# Designing a minibinder for a SnoaL-like protein

The target is a SnoaL-like domain-containing protein from Pseudomonadota.

Target sequence: MSDITAAVPAAEPDHDRLLRANLERIFNERDAVVRAAALDQLYVAEPILFEPDNVVRGRAAIGAVAGALLDRFGPTFRFRPVGRAVGHHGMGSLRWEAGPEGGPIAVTGTDVAEIVDGRIGRLWVLLDPPVA

Starting binder sequence: MIRLEDLSEEEEDEEEERMERELEELEEEFEEAKEEFERLKRSGDSENDLALDALRFIMRMLKYMYRRGLPEYRRLVRYRRRRR

Structure prediction before any mutation:
Amino acid sequence: MSDITAAVPAAEPDHDRLLRANLERIFNERDAVVRAAALDQLYVAEPILFEPDNVVRGRAAIGAVAGALLDRFGPTFRFRPVGRAVGHHGMGSLRWEAGPEGGPIAVTGTDVAEIVDGRIGRLWVLLDPPVA
Amino acid sequence: MIRLEDLSEEEEDEEEERMERELEELEEEFEEAKEEFERLKRSGDSENDLALDALRFIMRMLKYMYRRGLPEYRRLVRYRRRRR
Repeated sequence: MSDITAAVPAAEPDHDRLLRANLERIFNERDAVVRAAALDQLYVAEPILFEPDNVVRGRAAIGAVAGALLDRFGPTFRFRPVGRAVGHHGMGSLRWEAGPEGGPIAVTGTDVAEIVDGRIGRLWVLLDPPVA
Repeated sequence: MIRLEDLSEEEEDEEEERMERELEELEEEFEEAKEEFERLKRSGDSENDLALDALRFIMRMLKYMYRRGLPEYRRLVRYRRRRR
């Protein structure tokens, strides 16, 4: 009997939900209390965020960075996913674009996450090169 | 990237002014963030660690935005100068 018709496990949809939720409920969330609750749900207890110029440790520090970004870049600035997240073996990847709503795309990049028991452990924020 | 041949001359004027203002604003925001970062860093107070973390990423994103916008502005200016 051939297994070619067997269903593919749904692990990738779980990664997609988690990484999309990270954008919407953390990096697009301006209410610090709501964002803190989401950090408690989506991240491990001691997460690490790797940025091009910094390493940010802890849920509270990650939340503060997210909030400060939103405060700095204005009330309509948002991160938006591009396509679906992909991943396997505890790693997920989601492309995104960011900028003011209704305005031009200001920044593009990719989130790469280590996923541990359905939560983000380590997250790499990778910025694309600026367009020529 | 804007398709330059798709713009009227009036739209070209508006886009050039918009891009110039945007680049000037990005420069101002970057310098303000850098000054704040350096001031907080020199204080040595660990109470500022979260602010320093945020300012590092803010400065990187402002620099990215500037480097993305500058070539587009230069392209428009050169296009317009060639056409008088």

All structures and changes in binding described here are computed predictions, not measurements.

## Along the binder's second helix

Step 1 combines E29K, Y64F and P71D in the starting design, our first template, and gives a predicted loss. Binder Glu29 has a backbone hydrogen bond with target Arg72, whereas lysine finds no lasting partner. Phenylalanine at 64 still rests on target Leu127 through Pro130, but lacks tyrosine's hydrogen bonds to Thr108 and its contact with Ala106 and Val107. Position 71 stays peripheral. No single substitution can be blamed.

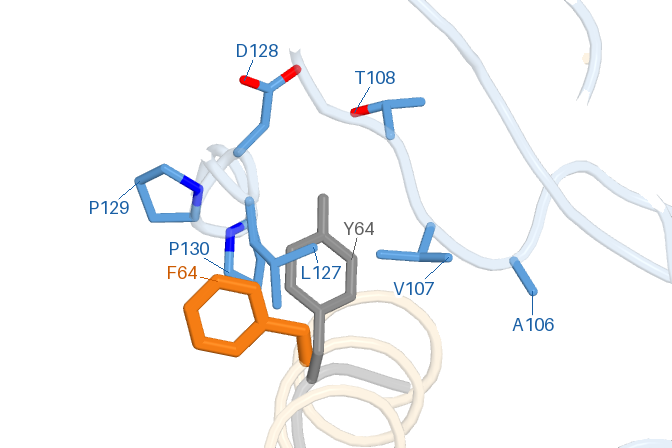
Y64F beside target Thr108 and Leu127 through Pro130, with the old side chain gray, the new one orange and target residues blue. Only one of the repeated predictions is pictured each time, with dashes for its possible hydrogen bonds; the text counts only contacts that most of the models share.

In step 2, the predicted effect of R60M is negative. Methionine lies against target Pro52 and Asp53 as arginine does, but cannot form the salt bridge to Asp53, a likely cause. Binder Tyr64 also loses some contacts.

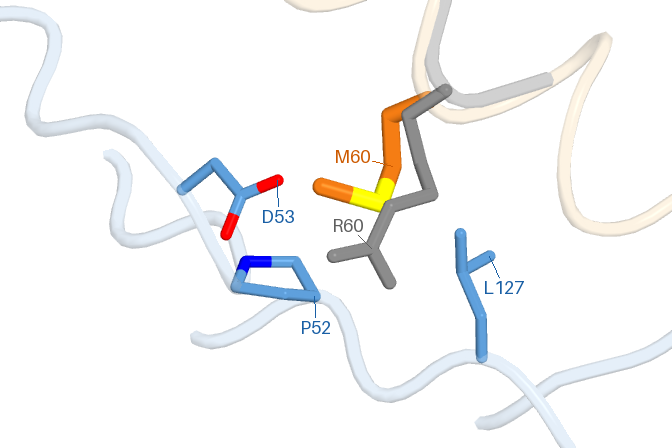
R60M with target Pro52, Asp53 and Leu127.

Step 3, R67M, leaves predicted binding about the same. Both side chains lean on target Pro130, suggesting that this contact needs an aliphatic chain more than a charge. The template keeps arginine.

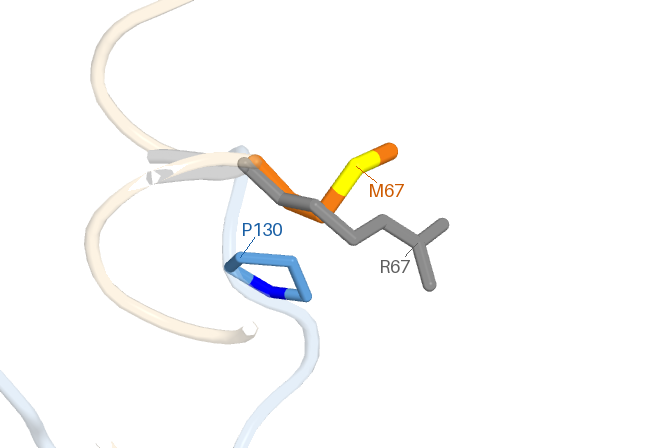
R67M next to target Pro130.

Y64L, M65Q and R68H together bring a large predicted loss in step 4. In the template, binder Tyr64 spans a broad patch, Met65 meets target Phe73, Phe77, Ala106 and Val107, and Arg68 hydrogen-bonds to the backbone of target Ile105. The variant cannot be placed reliably, so its contacts are unknown. Removing a ring and putting an amide against hydrophobic residues may both contribute.

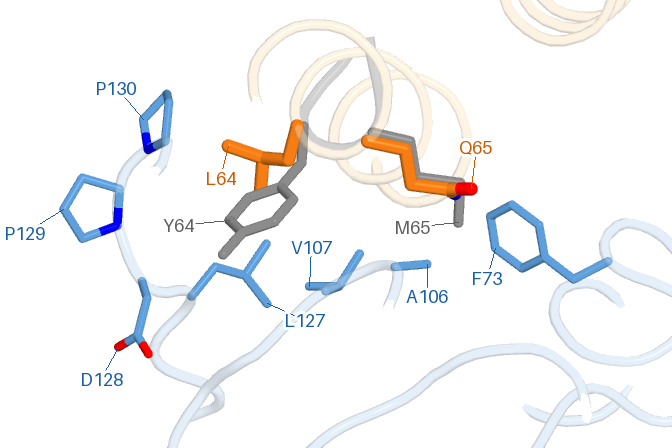
Y64L and M65Q near target Phe73, Ala106, Val107 and Leu127 through Pro130.

Step 5 makes R56L, Y64A and R67K, for a predicted loss. Binder residue 56 shifts from target Asn54 to Asp53, and lysine at 67 still reaches target Pro130. Alanine at 64 only grazes target Ala106 and Val107, giving up tyrosine's hydrogen bonds and broad coverage. That is the likeliest cause, though it is not isolated.

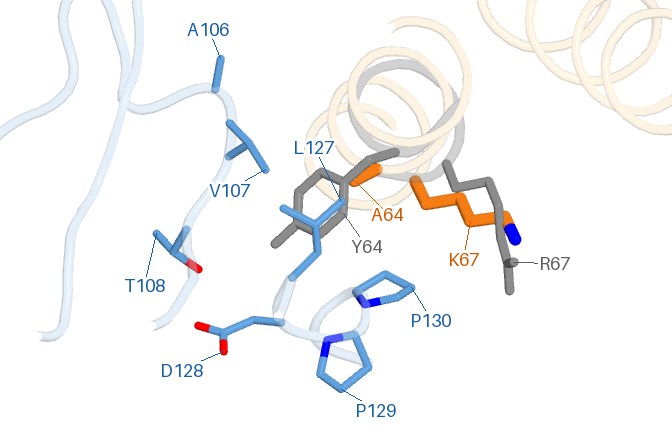
Y64A and R67K with target Ala106 through Thr108 and Leu127 through Pro130.

## Polar partners and the middle of the site

Step 6, E29N, yields a predicted gain. Where glutamate has only a backbone hydrogen bond, asparagine settles against target Arg72 and hydrogen-bonds to both its side chain and its backbone. An amide can donate as well as accept, which may explain the fit. The binder's first helix also picks up target Pro104 and Ile105, while contacts with target Asn54 and Val56 lapse. This variant becomes the template.

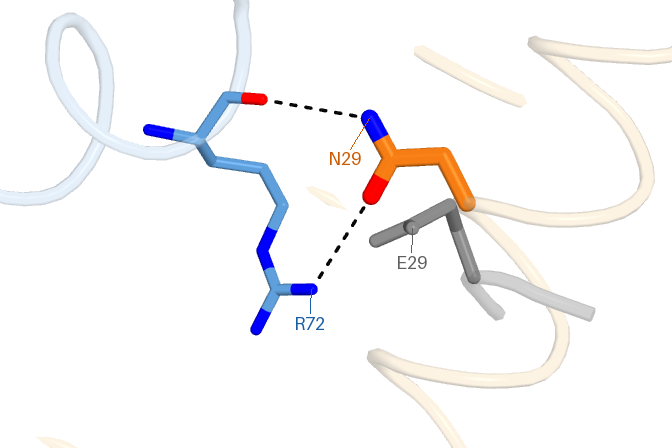
E29N beside target Arg72.

R60T, in step 7, is predicted to be roughly neutral and is not kept. Threonine loses target Leu127, retains Pro52 and replaces the salt bridge to Asp53 with a hydrogen bond. Read alongside R60M, this suggests that the target's carboxylate needs a polar partner, charged or not.

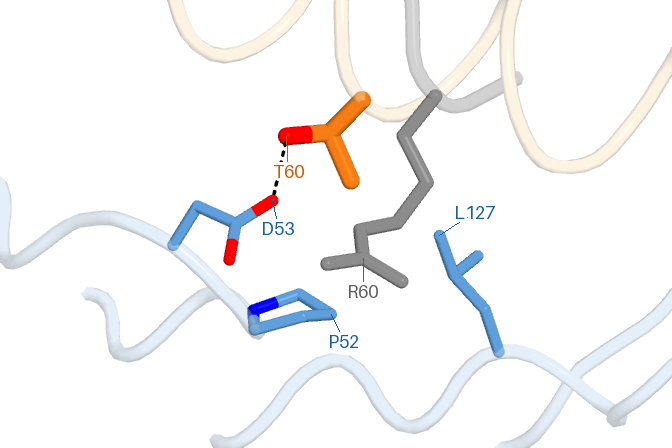
R60T with target Pro52, Asp53 and Leu127.

The predicted effect of N29D in step 8 is negative. Aspartate makes only a backbone hydrogen bond with target Arg72, as the original glutamate does. Since it is about the size of asparagine, the amide's advantage probably lies in its hydrogen bonding rather than in length alone.

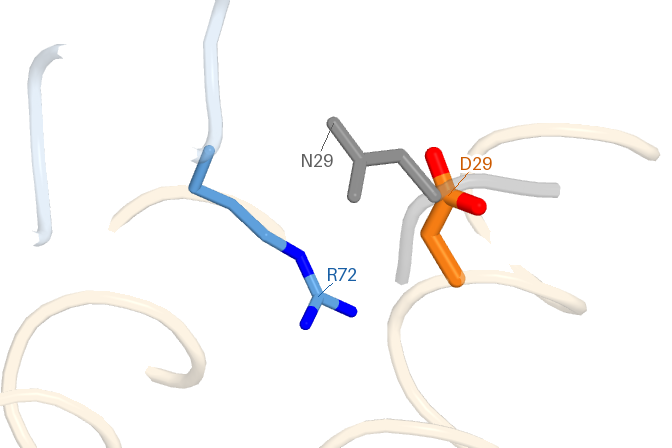
N29D beside target Arg72.

Step 9 tries F57M, with little predicted change. Methionine preserves phenylalanine's contacts with target Glu51, Pro52, Leu69 and Leu127, missing only Val125. A flexible hydrophobic chain apparently serves as well as a ring. The template retains phenylalanine.

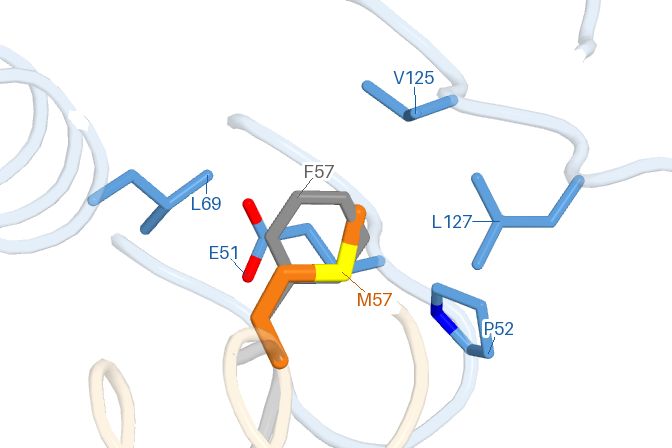
F57M among target Glu51, Pro52, Leu69, Val125 and Leu127.

## The binder's first helix

R18F produces a predicted loss in step 10. Arginine lies on target Pro104 and hydrogen-bonds to the backbone of Gly102. Phenylalanine touches Gly103 and Pro104 but has no side-chain donor, which may account for the loss.

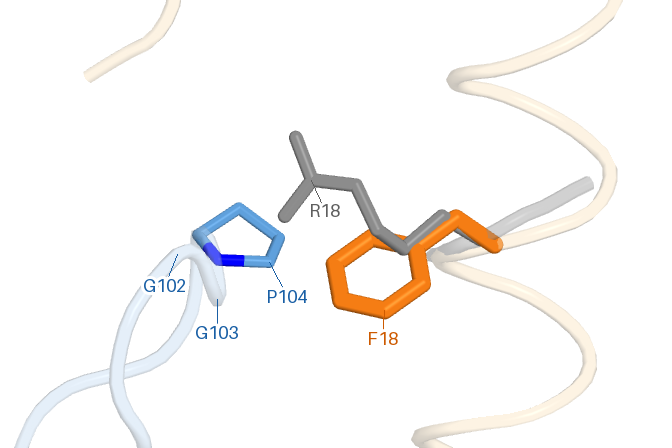
R18F near target Gly102, Gly103 and Pro104.

In step 11, E36L causes a large predicted loss. Binder Glu36 forms a salt bridge with target Arg72, while leucine makes no persistent contact. The arginine thus seems to benefit from a countercharge at 36 as well as an amide at 29.

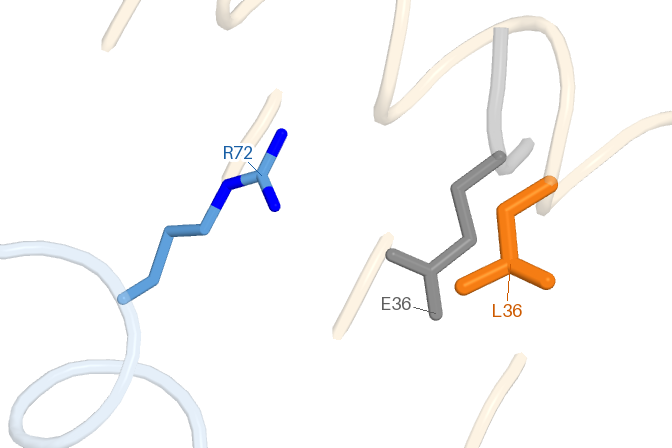
E36L near target Arg72.

Step 12 joins N29V, A33Y and I58D, and the predicted effect is strongly negative. No dependable arrangement of the complex emerges. Valine lacks the amide that engages target Arg72, and tyrosine adds bulk where alanine just brushes that residue. Aspartate brings charge where isoleucine meets target Leu69, Arg72 and Phe73. Any of these could be responsible.

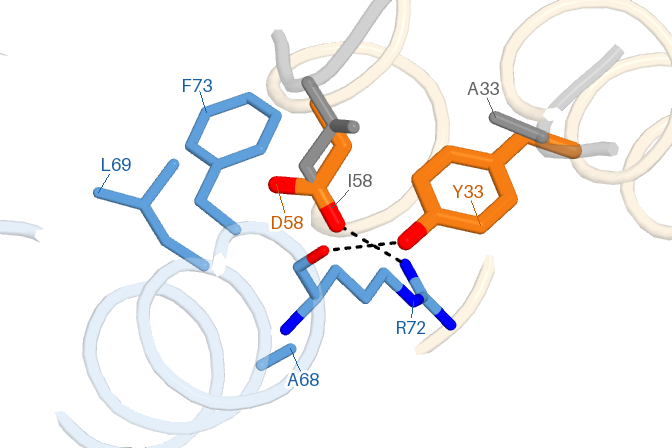
I58D and A33Y around target Ala68, Leu69, Arg72 and Phe73.

Step 13, R18E, gives a predicted loss. Glutamate keeps neither of arginine's contacts with target Gly102 and Pro104, and binder Met19, Leu23 and Leu26 also disengage. As with phenylalanine, the missing hydrogen-bond donor may matter in this template.

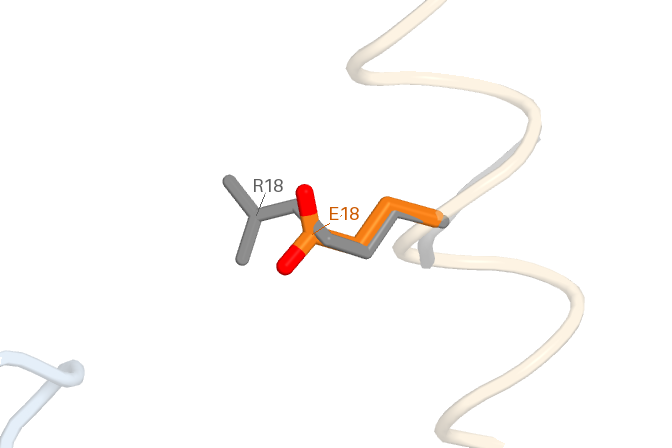
R18E, with the old binder laid onto the new pose and no target residue near enough to draw.

## Against the target's helix

For L50F in step 14, the predicted effect is negative. Leucine nestles against target Ala61, Ala64 and Val65, whereas phenylalanine loses Ala61. The rigid ring may fit these small side chains less well.

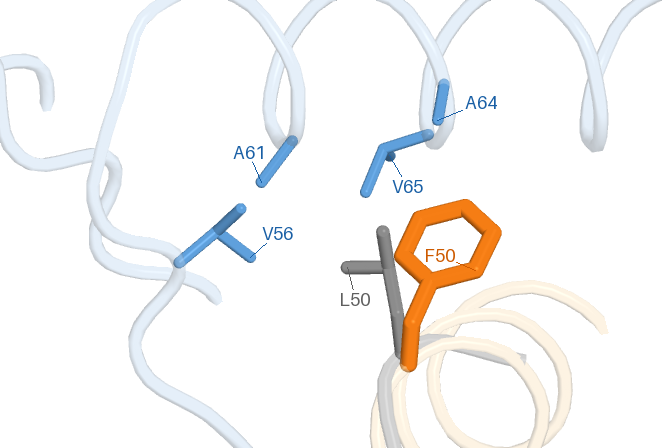
L50F with target Val56, Ala61, Ala64 and Val65.

Step 15 combines E31R, A54G and F57M for a predicted gain, and all are carried into the new template. Neither residue at 31 holds a target contact. Glycine at 54 only skims target Val65 and Ala68, where alanine rests on Val65. Methionine at 57 keeps target Glu51, Leu69 and Leu127 but not Pro52 or Val125. The binder regains target Asn54, while its first helix releases Pro104 and Ile105. These contacts do not explain the gain, and F57M alone is neutral in step 9.

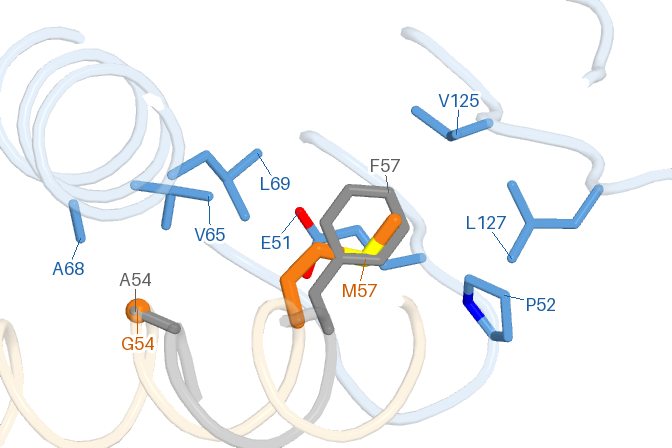
F57M and A54G near target Glu51, Val65, Ala68, Leu69 and Leu127.

A large predicted loss follows E32R, M61F and R68K in step 16, and the binder's placement becomes uncertain. Methionine at 61 fits among target Leu69, Phe73, Phe77 and Val107, where a ring might be crowded. Arginine at 32 could repel target Arg72, and lysine at 68 might miss arginine's hydrogen bond to the backbone of target Ile105. These possibilities cannot be separated.

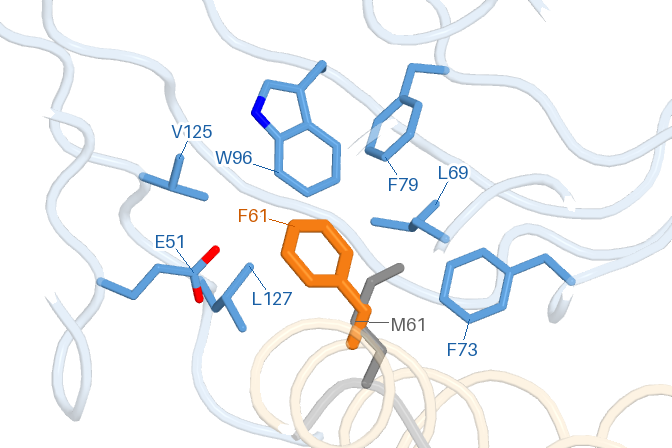
M61F amid target Leu69, Phe73, Phe79, Trp96 and Leu127.

Step 17 introduces D53H, I58H and L62F, with a strongly negative predicted effect. In the template, binder Asp53 hydrogen-bonds to target Asn54, Ile58 lies against target Ala68 and Arg72, and Leu62 meets target Phe73. The new rings may disturb this fit, but the modelled complex is too uncertain to show how.

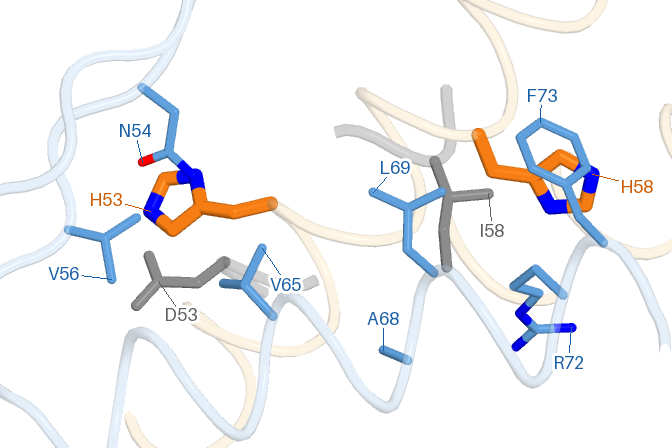
D53H and I58H near target Asn54, Val56, Ala68, Arg72 and Phe73.

M1E, R18E and G54A leave predicted binding essentially unchanged in step 18, and are not adopted. Binder positions 1 and 18 have no stable target contact before or after, which may be why R18E is tolerated here, unlike in step 13. Alanine at 54 grazes target Val65 and Ala68 just as glycine does.

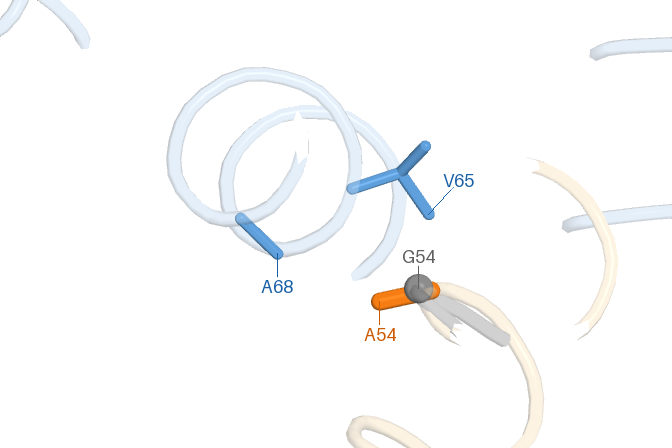
G54A beside target Val65 and Ala68.

## What the target wants

The best design is the template from step 15, carrying E29N, E31R, A54G and F57M. It shows a large predicted gain over the start, and its interface is modelled with confidence.

Final binder sequence: MIRLEDLSEEEEDEEEERMERELEELEENFREAKEEFERLKRSGDSENDLALDGLRMIMRMLKYMYRRGLPEYRRLVRYRRRRR

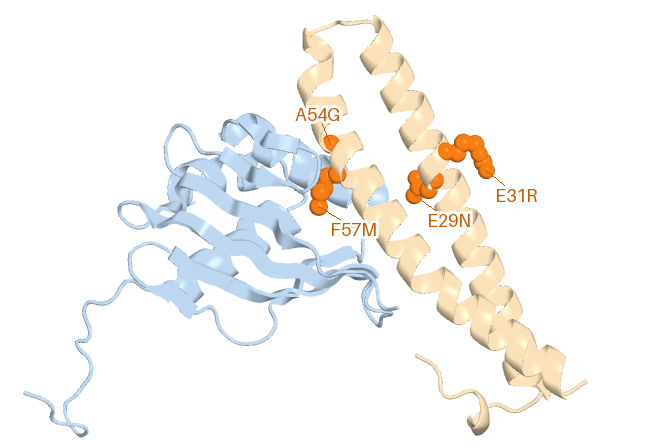
The final complex, with the target pale blue, the binder pale orange and side chains that differ from the start as orange spheres.

The predictions favor a hydrophobic face on the binder's second helix: leucine at 50, methionine or phenylalanine at 57, and Ile58, Met61, Leu62 and Met65 covering the region around target Leu69, Phe73 and Val107. Binder Tyr64 adds a broad ring against target Leu127 through Pro130 and hydrogen bonds to Thr108. Every variant altering 58, 61, 62, 64 or 65 is predicted to lose, though always with other substitutions present.

Around this face, the predictions favor matched polar partners. Target Arg72 is best served by binder Asn29 and Glu36, and target Asp53 by arginine or threonine at 60. Binder Arg68 reaches the backbone of target Ile105, while position 67 accepts arginine or methionine. They argue against an acid at 29, a purely hydrophobic side chain at 36 or 60, phenylalanine at 50, and replacing Arg18 where it engages the target.